# Substitutions in a minibinder against a putative pterin-4-alpha-carbinolamine dehydratase

The target is a putative pterin-4-alpha-carbinolamine dehydratase from Hyphomicrobiales, possibly one domain of the full protein.

Target sequence: MFRGIFRTYGSPGKRVNLKPSPGSIESQFVKETNMSERLSREARSAAVNELSGWSEVAGREAIARTFTFRDFNEAFGFMARVALVAEKSDHHPEWRNVYRTVEVVLATHDAGGVTERDIKLAEAMNAIARQFGVI

The starting binder is a helical protein of 84 residues.

Starting sequence: GKSLAEKVLDIVYEFFKEDSMYELYQGARNYFYYLLEEKGMSEEEAAEKLIEDMDKALPGLDDDFEELIEELREVLEEYRKEKS

The two are predicted to dock like this:
């Protein structure tokens, strides 16, 4: 059974409606962007150069960053806020939390590489992390 | 009967089991076992600490998250009544 694809939180046929509070920083990033084609190598490199802390993944067309927070509650709060953006934009990170760290990889699987959706989610993650003092 | 730890983690799992939310469950589970095993807390102490730290993440988040915290606190309260 595919996890999450055919299921909603709670009752069959009903999805959990996770929405950020109006006026929150998360709300600024939930607007859908047009689906973009895979970025050229040059466009991807330029975009990554503007993304503090992000780098291209060796051997894979993807971008990555590891976030380190002061403690578990900050890492958890970061992930919860990013998850609201991810659910609303229907674009989800490959990520792993261990205590106060969150390792993130972004790519657009159906495009076969990195798209503007990945860049926008990375920007959202950086903006949310700044609320916890993580530059 | 389930232990307190099992009840807590089952609730967290059921809330976060979809897509990118699943890592919230795994992160919480890993932290809970860290509190138990590395910090030497009882199940009651670890559950209270986990709930408190998750609750600190609430401001500006979805109402469903507040309901999660309430459910976890009810489980802990019920455990304490049965223990006494």
């Amino acid at each position: 059974m595919f996890r999450g694809i055919f299921r909603t939180y709670g009752s069959p046929g009903k999805r959990v409606n996770l929405k950020p509070s109006p006026g929150s920083i998360e709300s600024q990033f939930v607007k859908e962007t047009n689906m973009s084609e895979r970025l050229s190598r040059e466009a991807r490199s330029a975009a990554v150069n503007e993304l503090s802390g992000w780098s291209e993944v060796a051997g894979r067309e993807a971008i990555a960053r590891t976030f380190t927070f002061r403690d578990f509650n900050e890492a958890f709060g970061f992930m919860a806020r990013v998850a609201l953006v991810a659910e609303k934009s229907d674009h989800h990170p490959e990520w792993r939390n261990v205590y106060r760290t969150v390792e993130v990889v972004l790519a657009t699987h159906d495009a076969g590489g990195v798209t503007e959706r990945d860049i926008k989610l990375a920007e959202a993650m950086n903006a949310i992390a700044r609320q916890f003092g993580v530059i | 009967g389930k232990s307190l730890a099992e009840k807590v983690l089952d609730i967290v799992y059921e809330f976060f089991k979809e897509d990118s939310m699943y890592e919230l469950y795994q992160g919480a589970r890993n932290y809970f076992y860290y509190l138990l095993e590395e910090k030497g807390m009882s199940e009651e102490e670890a559950a209270e600490k986990l709930i408190e730290d998750m609750d600190k993440a609430l401001p500006g988040l979805d109402d469903d998250f507040e309901e999660l915290i309430e459910e976890l606190r009810e489980v802990l309260e019920e455990y304490r009544k049965e223990k006494s």

The site spans one face of a target helix (F72 to E87), a strand (W95 to N97) and nearby loops, including H92 and Y99. All structures and binding effects here are computed, and none is measured. Each design makes one substitution in the current lead, which is initially the starting binder.

## 1. Y34→M

Y34→M is predicted to stabilize binding. The tyrosine, in binder helix 2, has no steady target contact, whereas methionine packs against target Y99 in a shifted pose. Its flexible, nonpolar chain plausibly settles more easily against that ring. This design becomes the current lead.

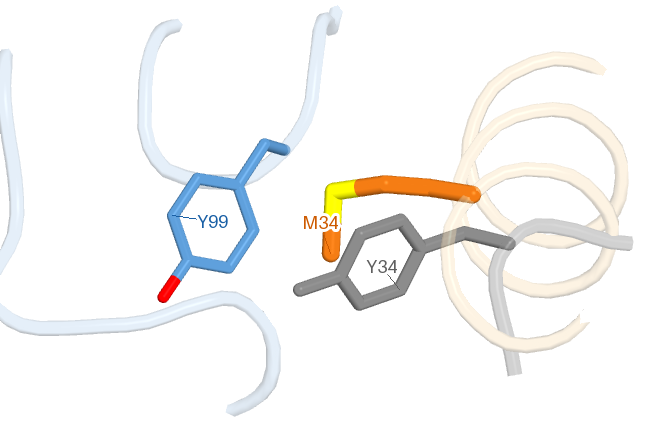
Y34→M beside target Y99, with the old side chain in gray, the new one in orange and target residues in blue. Only one of the repeated predictions is pictured each time, with dashes for its possible hydrogen bonds; the discussion ignores those that don't recur across predictions.

## 2. L50→F

Against the current lead, L50→F ranks lower for predicted binding. Leucine in binder helix 3 rests on target F72, a contact phenylalanine fails to keep. The pose shifts and binder M54 reaches F72, but binder E23 loses its packing on target R96 and its hydrogen bond to the N97 backbone. The ring seems a poor fit, and leucine stays.

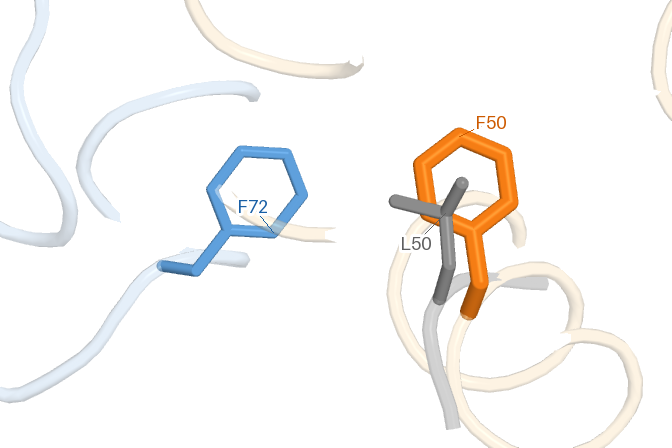
L50→F with target F72.

## 3. G27→M

G27→M likely makes binding much worse. Glycine in binder helix 2 only grazes target F72 and N97, while methionine presses against both, plus A75, F76 and M79. The binder repositions and gains contacts elsewhere, but its E23 leaves target W95 and R96, and its Y31 leaves Y99. Glycine, which is kept, probably lets the helix lie close to the target.

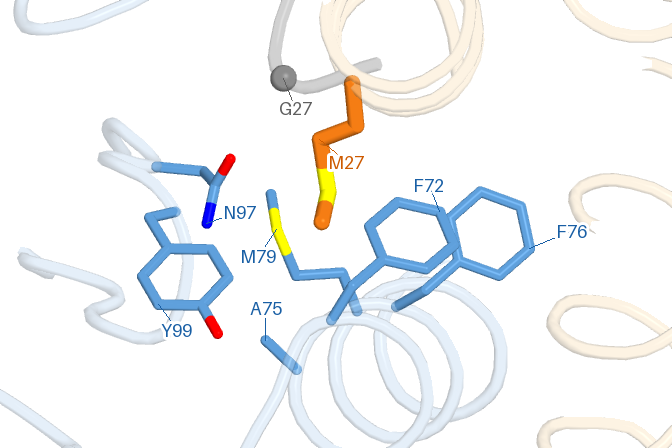
G27→M among target F72, A75, F76, M79, N97 and Y99.

## 4. S20→P

For S20→P, the predicted outcome is a gain of affinity. Serine, in the loop before binder helix 2, hydrogen-bonds to target E87 and touches H92. Proline gives up those bonds but packs against A83, A86, E87 and H92, and binder D19 no longer sits near the like-charged E87. Better packing, less repulsion and a stiffer loop may all contribute. The current lead now carries M34 and P20.

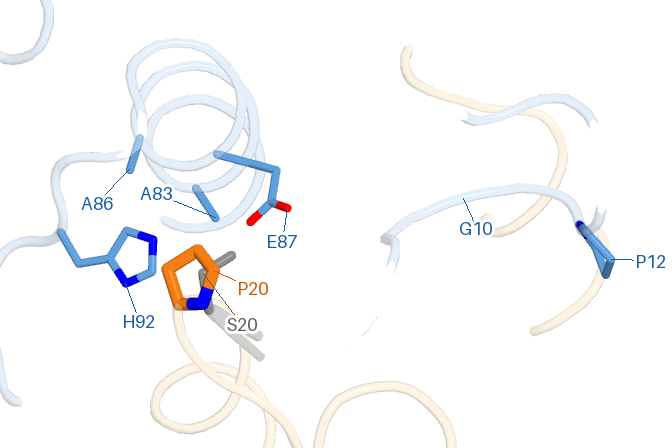
S20→P near target A83, A86, E87 and H92.

## 5. K39→R

K39→R probably makes no real difference to affinity. Lysine in binder helix 2 has no lasting contact, while arginine hydrogen-bonds to target Y99 as the pose shifts. An exposed bond may barely repay the water it displaces. The substitution is not kept.

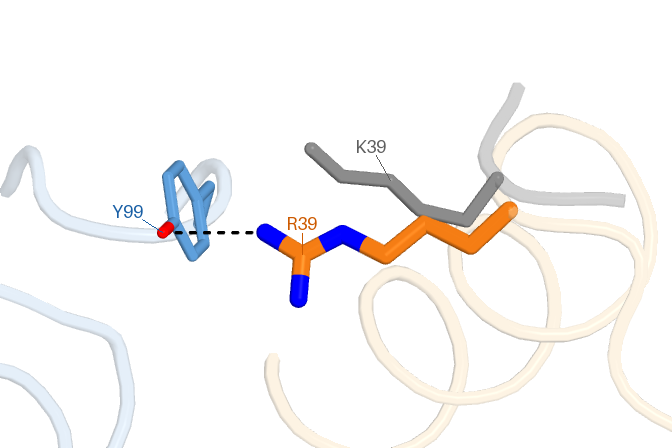
K39→R with target Y99.

## 6. D64→A

D64→A is computed to be neutral for binding. Aspartate in binder helix 4 makes no steady contact here, and alanine just brushes target F6. Binder F65 meets target L84 in the shifted pose, with no evident benefit. The current lead stands.

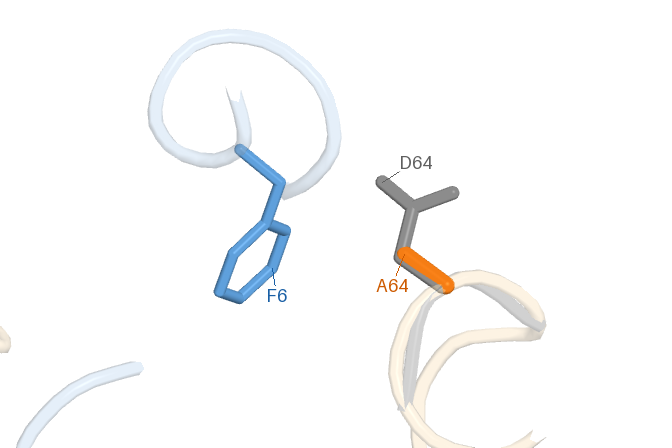
D64→A near target F6, with the old binder laid onto the new pose.

## 7. P20→A

The P20→A design falls below the current lead in predicted binding. Alanine keeps target A83 and H92 but loses A86 and E87, and the pose moves. This suggests that proline's ring offers packing or rigidity that a methyl group cannot match. Proline stays.

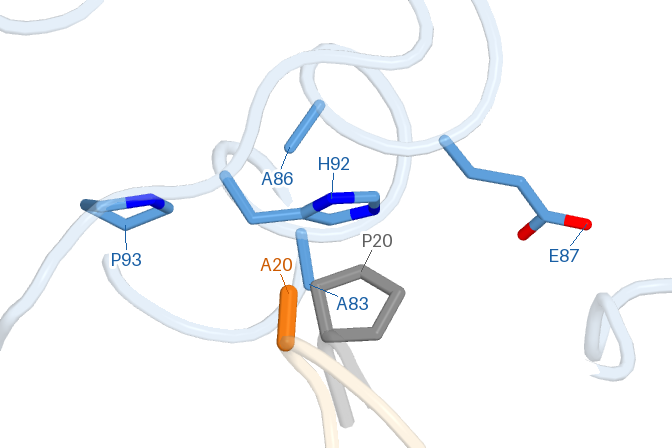
P20→A near target A83, A86, E87 and H92.

## 8. M54→A

M54→A likely weakens binding. Methionine in binder helix 3 lies against target F76, which alanine scarcely reaches. As the pose shifts, binder L50 also loses target F72. This aromatic patch appears to need a longer nonpolar side chain, so methionine remains.

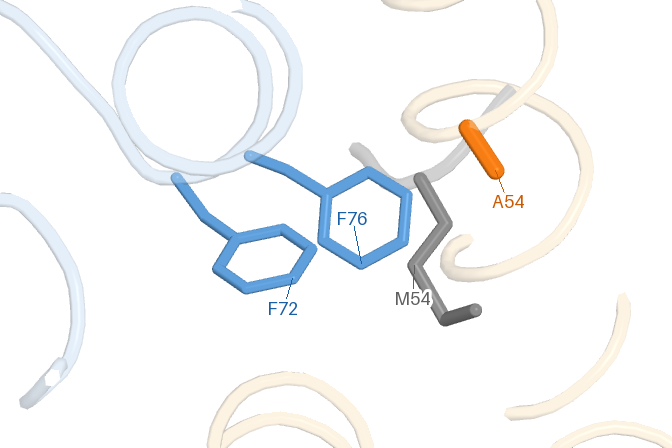
M54→A with target F72 and F76.

## 9. L24→Y

The prediction for L24→Y is a large loss of affinity. Leucine in binder helix 2 sits against target F76, M79 and A80. Tyrosine keeps these, adds F6 and W95, and hydrogen-bonds to the M79 backbone. However, the pose shifts, taking binder P20 off target A83 and A86, and binder M21 off A83. The ring probably wedges the neighboring patch apart. Leucine is retained.

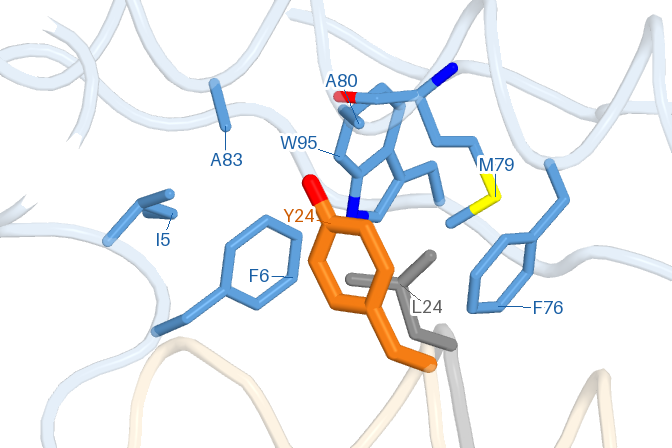
L24→Y among target F6, F76, M79, A80, A83 and W95.

## 10. M21→F

M21→F probably gains affinity. Methionine, early in binder helix 2, packs on target A83 and L84. Phenylalanine holds both and extends to E87, while binder F15 picks up target F6. A broad, rigid ring seems to cover this stretch of helix better. The current lead now carries M34, P20 and F21.

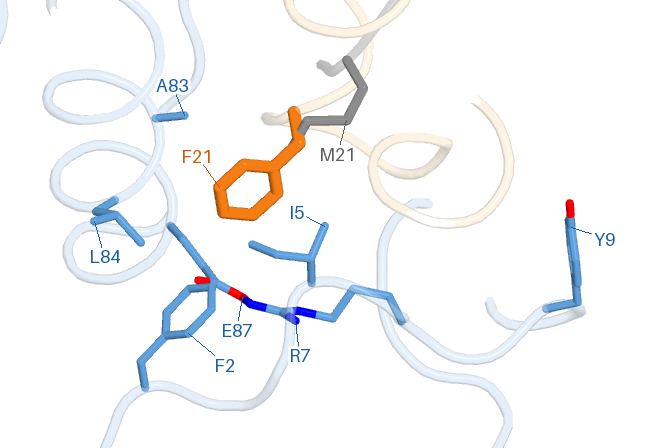
M21→F near target A83, L84 and E87.

## 11. D64→A

Made in the new lead, D64→A is predicted to be neutral for binding. Aspartate now packs on target G4 and I5 and hydrogen-bonds to the I5 backbone. Alanine loses all this and only skims target L18 in a shifted pose, so these contacts seem dispensable. The current lead is unchanged.

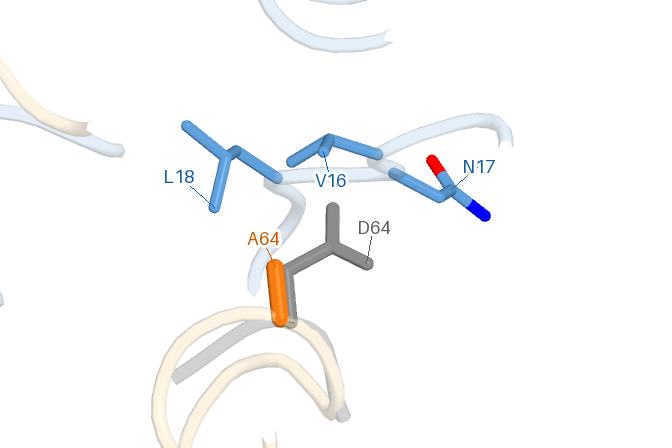
D64→A near target V16, N17 and L18, with the old binder laid onto the new pose.

## 12. E71→D

E71→D ranks about level with the current lead for predicted binding. Glutamate in binder helix 4 has no stable contact, and the shorter aspartate, with the same charge, only grazes target Y9. The position appears peripheral, and glutamate stays.

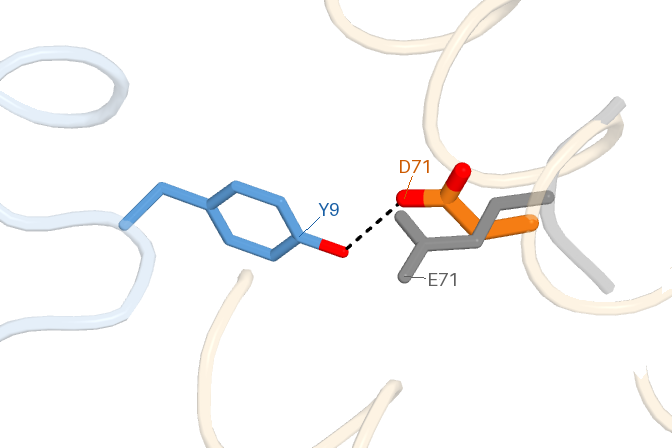
E71→D with target Y9.

## 13. K17→S

K17→S likely leaves binding unchanged. Neither side chain, in binder helix 1, holds a target contact. The pose shifts, bringing binder D53 to target N73 and binder F65 to target L84, without apparent advantage. Serine is not adopted.

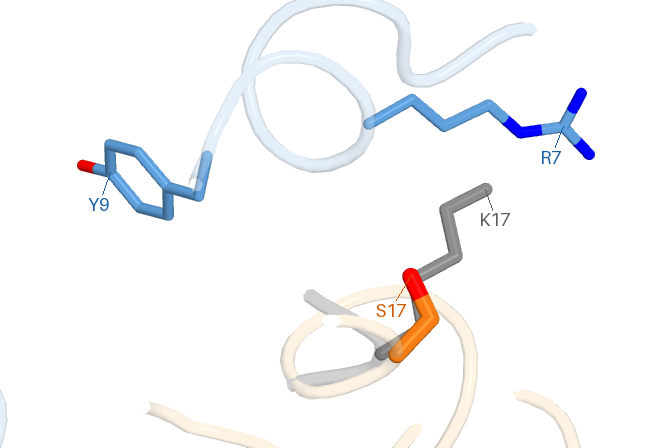
K17→S near target R7 and Y9.

## 14. F21→P

F21→P is predicted to lose a great deal of affinity. Proline retains target A83 but gives up L84 and E87. In the altered pose, binder P20 leaves target A83 and A86, and binder F15 leaves F6. Besides removing the aromatic surface, consecutive prolines may distort the entry to helix 2. Phenylalanine stays.

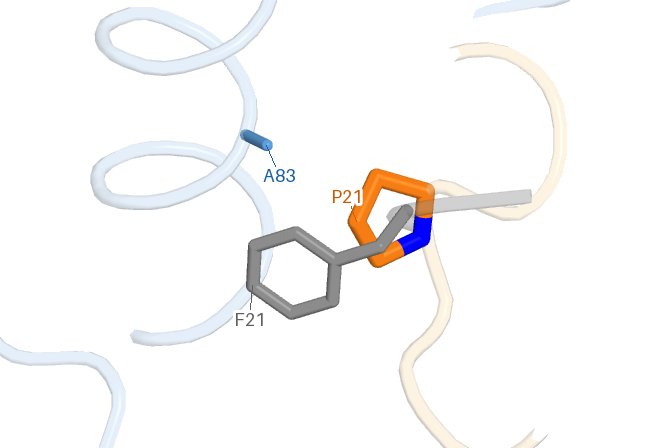
F21→P with target A83, the old binder laid onto the new pose.

## 15. F21→T

F21→T probably costs affinity. Threonine touches target F6 but loses A83, L84 and E87. A short, polar side chain seems unable to cover the surface that methionine or phenylalanine reaches. The current lead keeps F21.

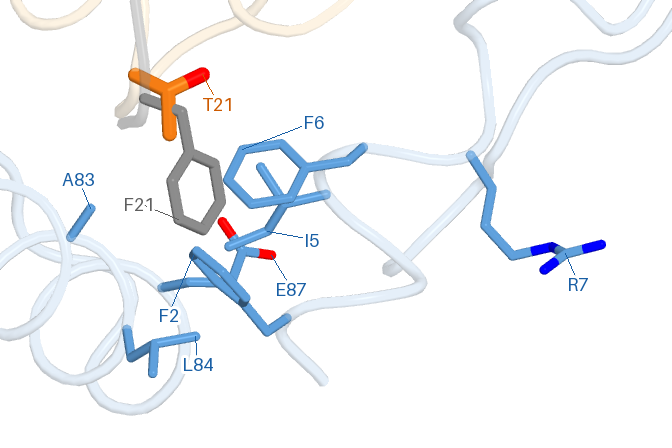
F21→T near target F6, A83, L84 and E87.

## 16. K17→Y

K17→Y comes out neutral for modelled binding. Where lysine has no steady partner, tyrosine hydrogen-bonds to the backbone of target G13. Binder F65 gains target A80, while binder F15 loses F6. These changes may cancel or simply matter little, and lysine remains.

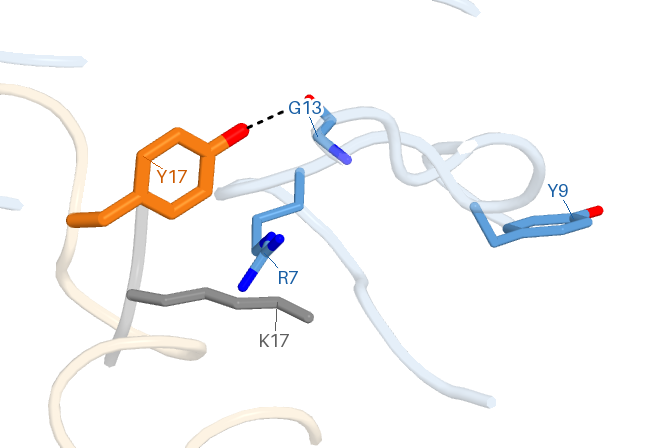
K17→Y near target R7, Y9 and G13.

## 17. L24→W

L24→W ranks far below the current lead for predicted binding. Tryptophan keeps leucine's contacts with target F76, M79, A80 and now W95, and adds A83. The pose shifts and new contacts form elsewhere, but binder P20 and F21 both lose A83, and P20 loses A86. As with tyrosine, excess bulk appears to displace the neighbors. Leucine stays.

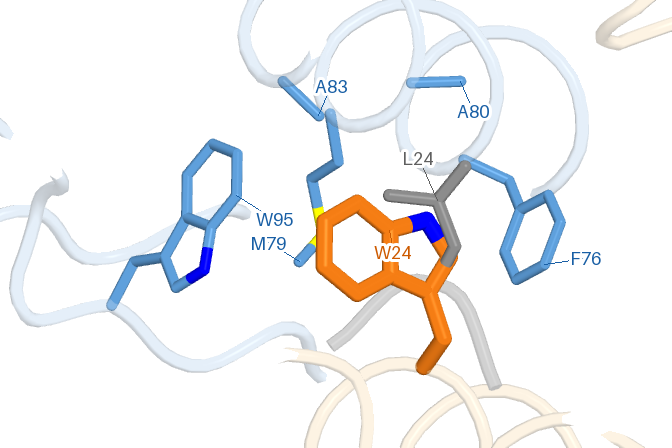
L24→W among target F76, M79, A80, A83 and W95.

## 18. E14→D

E14→D likely brings no change in binding. Neither acidic side chain, in binder helix 1, makes steady contact with the target, which fits the flat result. The substitution is not carried forward.

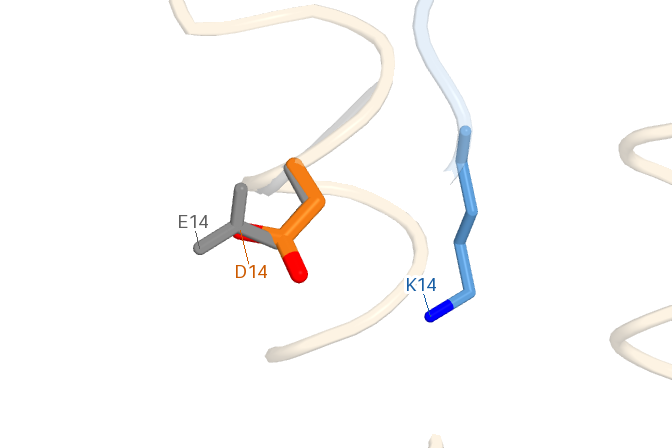
E14→D near target K14, with the old binder laid onto the new pose.

## The best design

Design 10 is the best overall, combining Y34→M, S20→P and M21→F. Its predicted binding is far better than that of the starting binder, and its interface is modelled with confidence.

Final sequence: GKSLAEKVLDIVYEFFKEDPFYELYQGARNYFYMLLEEKGMSEEEAAEKLIEDMDKALPGLDDDFEELIEELREVLEEYRKEKS

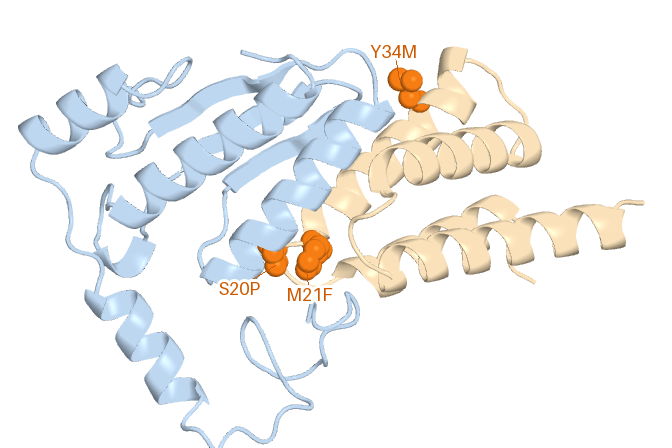
The whole final complex, with the target in pale blue, the binder in pale orange and side chains that differ from the start as orange spheres.

## What this target wants from a binder

The predictions favor well-fitted nonpolar cover along the target helix. Near target A83 to E87, they favor proline at binder position 20 and a large hydrophobic side chain at 21, where phenylalanine does best of those tried. In the center, they favor leucine at binder 24 against target F76, M79 and A80, and glycine at 27, where space appears tight.

Binder L50 and M54 suit target F72 and F76, and binder M34 suits target Y99. Binder Y31 also packs on F72 and Y99, and binder E23 holds the target strand at W95 to N97, though neither is tested by substitution.

The changes to avoid are added bulk at binder 24, 27 or 50, alanine at 20 or 54, and proline or threonine at 21. Substitutions tried at binder 14, 17, 39, 64 and 71 make little predicted difference, even when they add a hydrogen bond. Extra contacts at one position do not compensate when the neighboring packing comes apart.